Side-chain swaps in a minibinder against a TIGR04076 family repeat protein

Target, a repeat protein of the TIGR04076 family: MAADLVVEIVEVKGHCPVYKKGDSFEIKEGYKLDSEKEICMHSLASILPYYNALSRGVSPEELGLTKDNEEVAYLQCLDPCDYTGGGTVTMEIRK

Starting minibinder: GKKIYFPFFANSDDPDEFARGDRAQVEQYARFYREQGGLSDAQIEQMKRTMEFNLQLVLRKMRQ

Backbone model:
């Protein structure tokens, strides 16, 4: 049974055309992406490898997504902007 | 608000069914990013390797 996950933008380095610090969205029931705002496809690409595991109880530590917090995973957005100079965002994911 | 839904393939408590769904999802995501752009071939292959590794972690928990 898949747990709900909350994704929050906790740091923005440079310019991000999509996100601001504090923006959040949810992944409900292991497959419903629920957001009040647009979702960056590159941030989604960073999340895709991990959300099934996180929602099914694999810990952030087992996934290599934290140094010292067993409850919270940290992910960096894959930078879409090798050619555009876009910013980098850090996302926090928790149940 | 805006909502994005992906087809549910991996939401099963049966490990074999979960694995088949997850791997199908992986191929759909890889095809999407390859066709739409935004990820290099190397980035897509790394994504697929990571997803396979993490799948094994999920399957281990399901089989406990």
């Amino acid at each position: 049974m898949a747990a709900d996950l909350v994704v929050e933008i906790v740091e923005v380095k440079g310019h991000c055309p999509v996100y601001k610090k504090g923006d959040s969205f949810e992944i409900k029931e292991g497959y419903k992406l629920d957001s009040e705002k647009e979702i960056c496809m590159h941030s989604l690409a960073s999340i895709l490898p991990y959300y099934n595991a996180l929602s099914r109880g694999v810990s952030p530590e087992e996934l290599g997504l934290t140094k010292d917090n067993e409850e919270v995973a940290y992910l960096q957005c894959l930078d879409p902007c090798d050619y555009t100079g876009g910013g980098t965002v850090t996302m926090e994911i928790r149940k | 608000g805006k909502k994005i839904y992906f087809p549910f393939f991996a939401n099963s408590d049966d490990p074999d069914e979960f694995a088949r769904g997850d791997r199908a999802q992986v191929e759909q995501y890889a095809r999407f990013y390859r066709e739409q752009g935004g990820l290099s071939d190397a980035q897509i292959e790394q994504m697929k390797r990571t997803m396979e590794f993490n799948l094994q972690l999920v399957l281990r928990k399901m089989r406990q």

All structures and effects on binding described here are computed rather than measured, and may be mistaken.

(1) Ala10Glu + Ser12Ala + Asp13Trp leaves predicted binding essentially unchanged. This binder loop gives up its hydrogen bonds to target Met1 and Arg56 and its salt bridge to Arg56, while Glu10 only grazes target Glu29 and Tyr31. The contacts do not explain why these losses cost so little. The starting design remains the template, the best design so far, on which each mutant is built and against which it is compared.

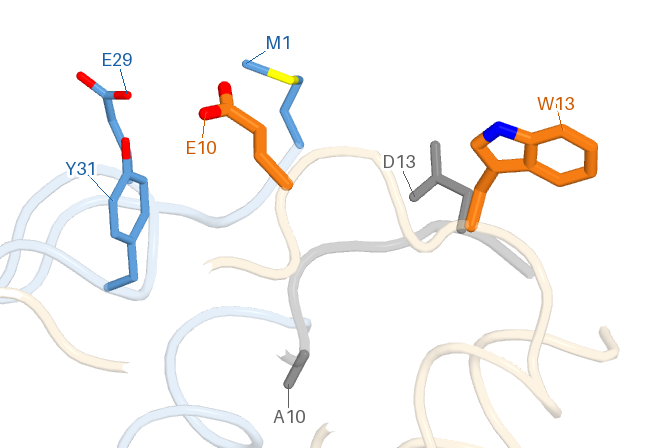
Ala10Glu and Asp13Trp near target Met1, Glu29 and Tyr31, with the old binder overlaid on the new pose, old side chains gray, new ones orange and target residues blue. Each close-up shows one of several predicted models, with close polar atoms joined by dashes; only those that persist from model to model count as bonds in the text.

(2) With Ala10Leu + Asp22Val + Arg31Glu, predicted binding is improved. The backbone of binder Leu10 now hydrogen-bonds to target Arg56, and its neighbor Asn11 settles against target Glu29. In the binder's first helix, Val22 loses the aspartate's hydrogen bond to target Asn52, and position 31 has no lasting contact before or after. No swap can be credited alone, and all three enter the template.

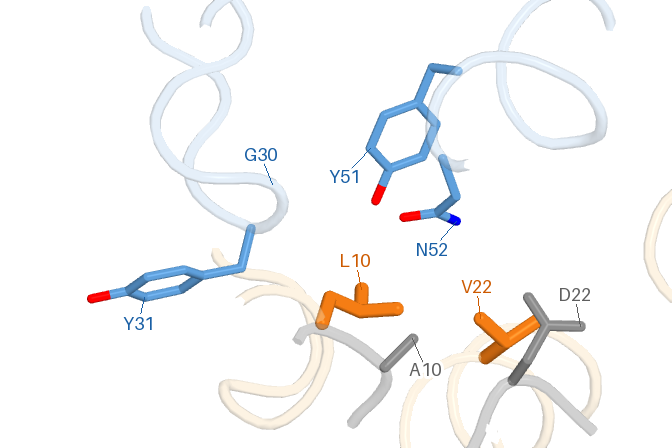
Ala10Leu and Asp22Val with target Gly30, Tyr31, Tyr51 and Asn52.

(3) Phe18Ile + Tyr33Phe has a negative predicted effect. Ile18 still meets target Arg56 but no longer Asn52. Phe33 lies against target Met41, Ala45 and Leu48, but lacks the hydroxyl that bonded to the Met41 and Ala45 backbone. Binder Asp13 also loses its links to target Met1 and Arg56. Either swap could be responsible, and neither is kept.

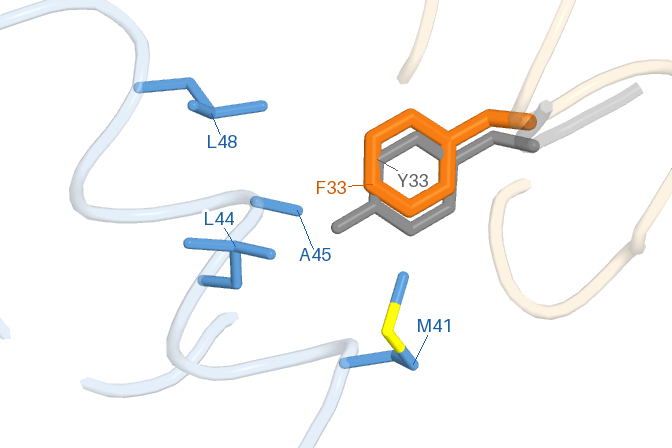
Tyr33Phe with target Met41, Leu44, Ala45 and Leu48.

(4) For Tyr29Arg, computed binding goes down. The tyrosine, in the binder's first helix, rests on target Leu44 and Leu48. The mutant cannot be placed reliably on the target, so its contacts are unknown, but a charged group plausibly suits this nonpolar patch poorly.

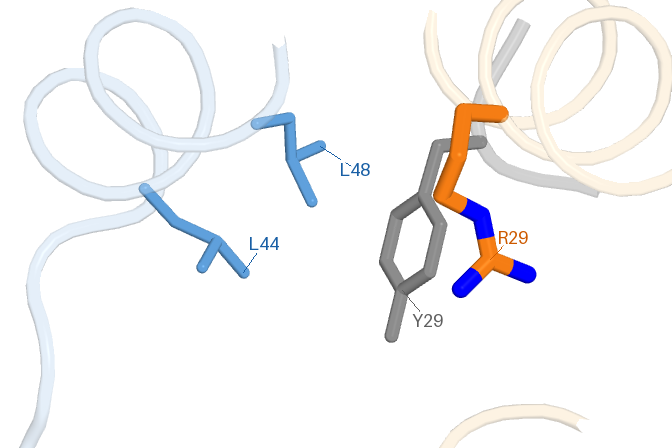
Tyr29Arg with target Leu44 and Leu48.

(5) Tyr29Phe improves predicted binding and joins the template. The ring covers target Leu44 and Leu48 as before. The tyrosine hydroxyl has no hydrogen bond to the target in the preceding template, so removing it probably avoids the cost of burying an unpaired polar group.

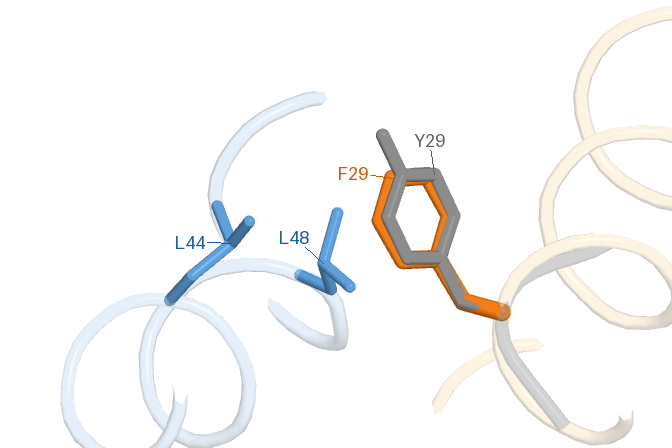
Tyr29Phe with target Leu44 and Leu48.

(6) Tyr5His + Leu10Glu + Tyr33Met has a roughly neutral predicted effect and is not carried forward. His5 touches target Lys32 but no longer Tyr31, and Glu10 loses the backbone bond to target Arg56. Met33 lies against target Met41 and His42 without the tyrosine's hydrogen bonds. New hydrogen bonds from binder Asn11 to target Glu29 and Arg56 may offset these losses.

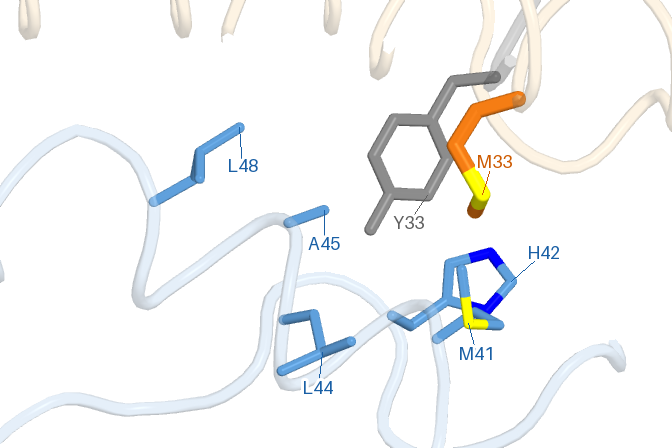
Tyr33Met with target Met41, His42, Leu44, Ala45 and Leu48.

(7) With Tyr33Phe + Asn54Ser, predicted binding is greatly reduced. Phe33 again forfeits the hydrogen bonds to the target backbone. In the binder's second helix, Ser54 keeps the bond to the backbone of target Pro49 but, being shorter, no longer reaches target Leu63. Binder Asn11 also loses contact with target Glu29 and Arg56. The share of each swap is unresolved.

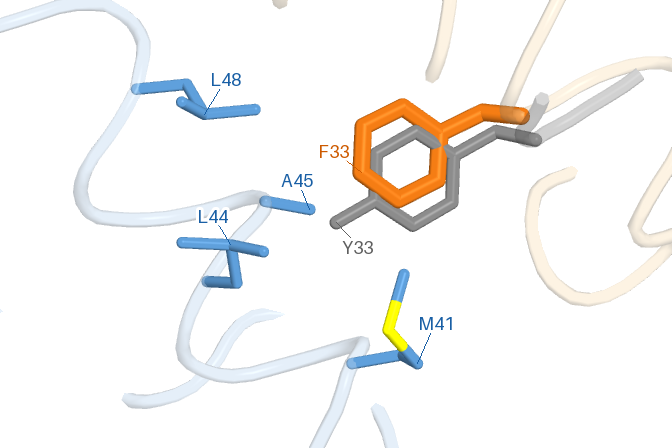
Tyr33Phe beside target Met41, Leu44, Ala45 and Leu48.

(8) Asn11Gln lowers computed binding. Glutamine retains the contact with target Tyr31 and the backbone bond to target Arg56 but leaves target Glu29, and binder Phe8 comes away from Tyr31. Since the amide group is the same, the extra length probably fits this loop less well.

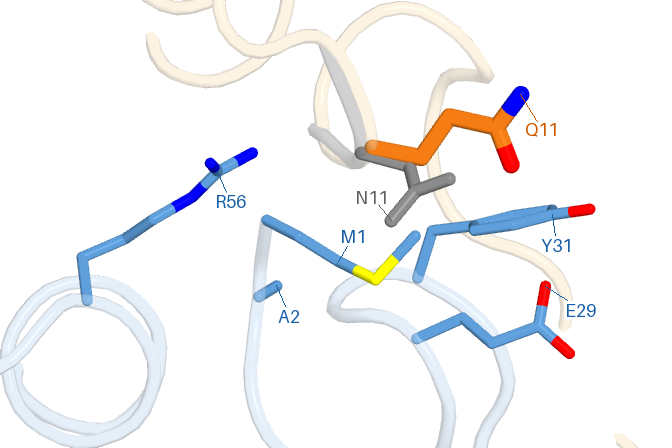
Asn11Gln with target Met1, Ala2, Glu29, Tyr31 and Arg56.

(9) The predicted effect of Lys2Leu + Lys61Arg is positive, and this mutant becomes the template. In the binder's strand, position 2 keeps its backbone pairing with target Ser35, while its side chain moves from target Glu38 to Ile39, a natural partner for leucine. Arg61 preserves the contacts with target Gly57 and Val58 and adds hydrogen bonds to the target backbone at Arg56 and Gly57. Either change could account for the gain.

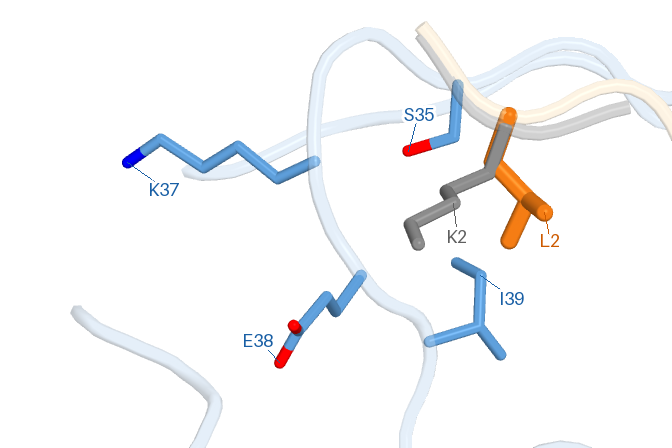
Lys2Leu with target Ser35, Lys37, Glu38 and Ile39.

(10) For Leu2Gln + Tyr33Leu + Met47Phe, computed binding goes down sharply. Gln2 trades nonpolar contact with target Ile39 for a hydrogen bond to its backbone. Leu33 touches only target Ala45, losing Met41 and the tyrosine's hydrogen bonds. Phe47 extends from target Pro49 to Leu48 as well. Thinner packing at binder positions 2 and 33 is a possible cause, though no swap is isolated.

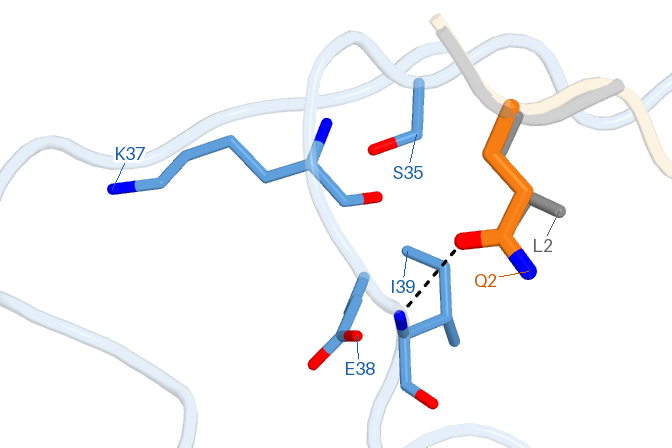
Leu2Gln with target Ser35, Lys37, Glu38 and Ile39.

(11) Gly1Ser + Leu10Phe + Arg61Lys has a strongly negative predicted effect. Ser1 and Phe10 gain contacts with target Glu36 and Asn52, respectively, but Lys61 lacks the arginine's hydrogen bonds, and binder Asn11 parts from target Glu29 and Arg56. The bulky ring may displace the binder loop, although its effect cannot be separated from those of the other swaps.

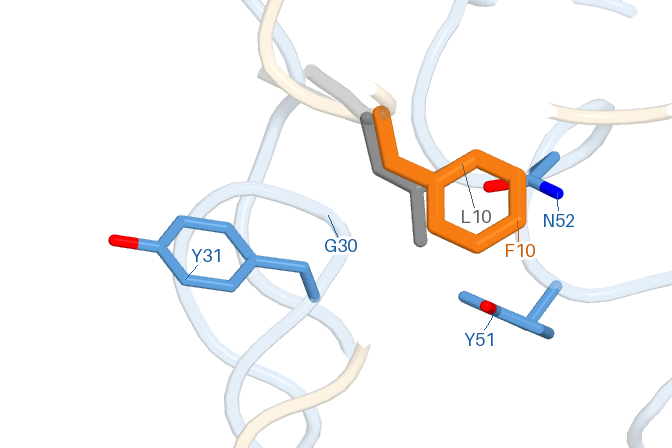
Leu10Phe with target Gly30, Tyr31, Tyr51 and Asn52.

(12) Tyr5Val greatly reduces predicted binding. The tyrosine spans target Tyr31 and Lys32, whereas valine reaches only Tyr31. Binder Phe6 also loses target Leu33 and Tyr51, and binder Asn11 its bond to target Arg56. The larger side chain appears to help seat the strand and the loop after it, and new contacts along the binder's helices do not compensate.

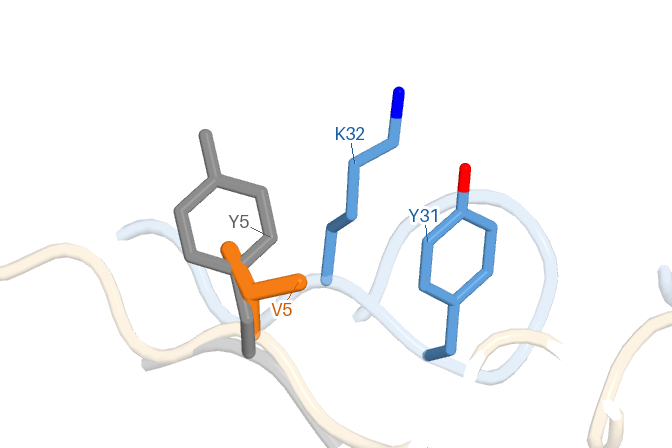
Tyr5Val with target Tyr31 and Lys32.

(13) With Val26Ala, computed binding goes up, and the swap is carried forward. Neither residue makes a lasting contact with the target from this position in the first helix, although binder Met47 now reaches target Ala45. A smaller side chain might let the binder's helices settle differently, but the contacts give no direct explanation.

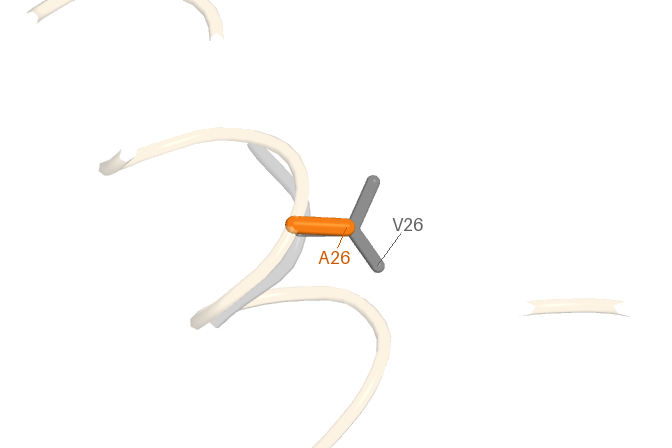
Val26Ala, with no target residue near enough to be drawn.

(14) For Leu10Ala, predicted binding is much reduced. Position 10 keeps its backbone bond to target Arg56, but adjacent binder Asn11 loses its hydrogen bond to target Ala2 and its contacts with target Glu29 and Tyr31. The leucine may act indirectly by shaping the loop. Nonpolar character need not be the reason, since glutamate is tolerated here in mutant 6.

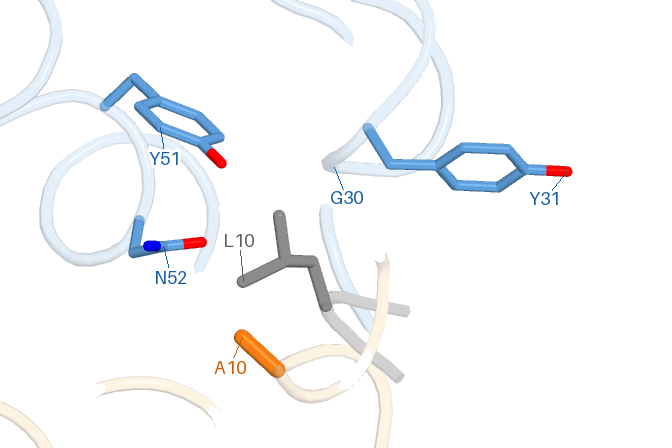
Leu10Ala with target Gly30, Tyr31, Tyr51 and Asn52.

(15) Tyr5Ile + Gln25Phe + Phe32Tyr sends computed binding steeply down. Ile5 and Tyr32 keep their predecessors' partners. Phe25 still lies against target Leu48 and Tyr51 but cannot replace the glutamine's hydrogen bonds to target Tyr51 and Asn52, and binder Asn11 loses its bonds to target Ala2 and Arg56. These polar losses are a plausible cause, but any of the swaps may contribute.

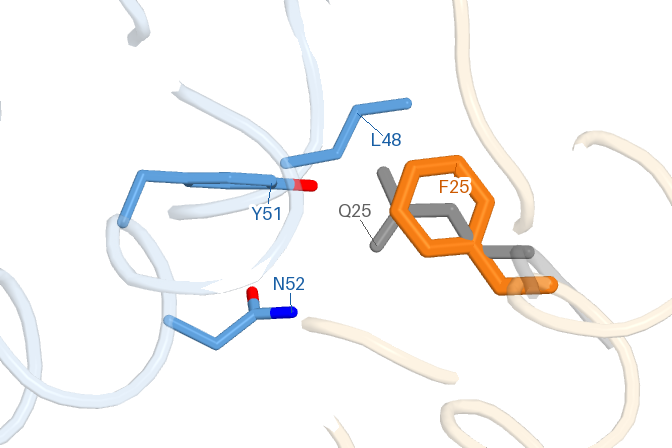
Gln25Phe with target Leu48, Tyr51 and Asn52.

(16) After Ile4Leu, predicted binding is about the same, and the template keeps isoleucine. The backbone pairing with target Leu33 survives while the side-chain contact with it lapses, suggesting that the pairing matters more here than the exact branching of the side chain.

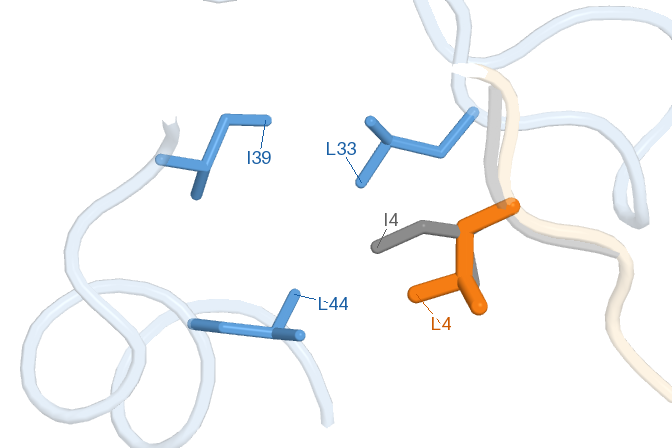
Ile4Leu with target Leu33, Ile39 and Leu44.

(17) Ser12Thr has a large negative predicted effect. Threonine keeps the backbone bond to target Arg56, but binder Asn11 loses its bonds to target Ala2 and Arg56, and binder Gln25 slips off target Leu48. The added methyl group branches close to the backbone and may disfavor the loop shape that positions Asn11.

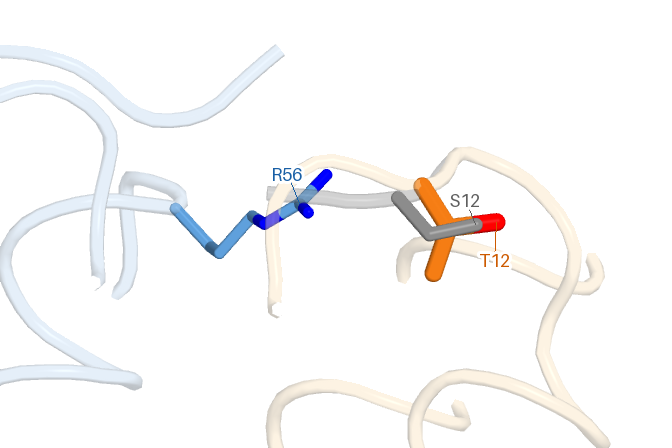
Ser12Thr with target Arg56.

The best design overall is mutant 13, which carries Lys2Leu + Ala10Leu + Asp22Val + Val26Ala + Tyr29Phe + Arg31Glu + Lys61Arg. Its predicted binding is greatly improved over the start, and its interface is modelled with confidence.

Final minibinder: GLKIYFPFFLNSDDPDEFARGVRAQAEQFAEFYREQGGLSDAQIEQMKRTMEFNLQLVLRRMRQ

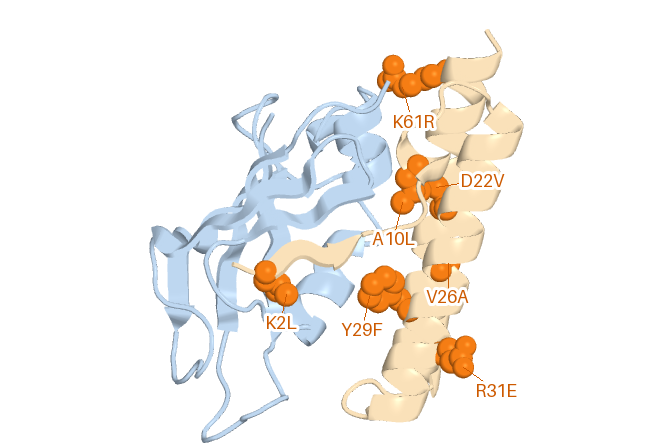
The final complex, with the target pale blue, the binder pale orange and side chains that differ from the start as orange spheres.

The predictions favor a binder strand whose backbone, at positions 2, 4 and the adjoining 6, pairs with target Ser35, Leu33 and Tyr31. Leucine suits position 2, isoleucine or leucine serves at 4, and tyrosine is much preferred to valine at 5. In the loop facing target Glu29, Tyr31 and Arg56, they favor binder Leu10, Asn11 and Ser12. Alanine at 10, glutamine at 11 and threonine at 12 are best avoided, although some combined swaps in this loop are tolerated.

Along the first helix, the predictions favor phenylalanine at 29 over target Leu44 and Leu48, rather than tyrosine or arginine. On the weaker evidence of combined swaps, they also favor side chains that both pack and hydrogen-bond: binder Gln25 at target Tyr51 and Asn52, Tyr33 at target Met41 and Ala45, and, in the second helix, Asn54 at target Pro49 and Leu63. Methionine at 33 is tolerated in one combination, whereas every mutant with phenylalanine or leucine there has reduced predicted binding. Arginine appears preferable at 61, beside target Gly57 and Val58, although its hydrogen bonds do not persist in the final model. Away from direct contact, the predictions favor the smaller alanine over valine at binder position 26.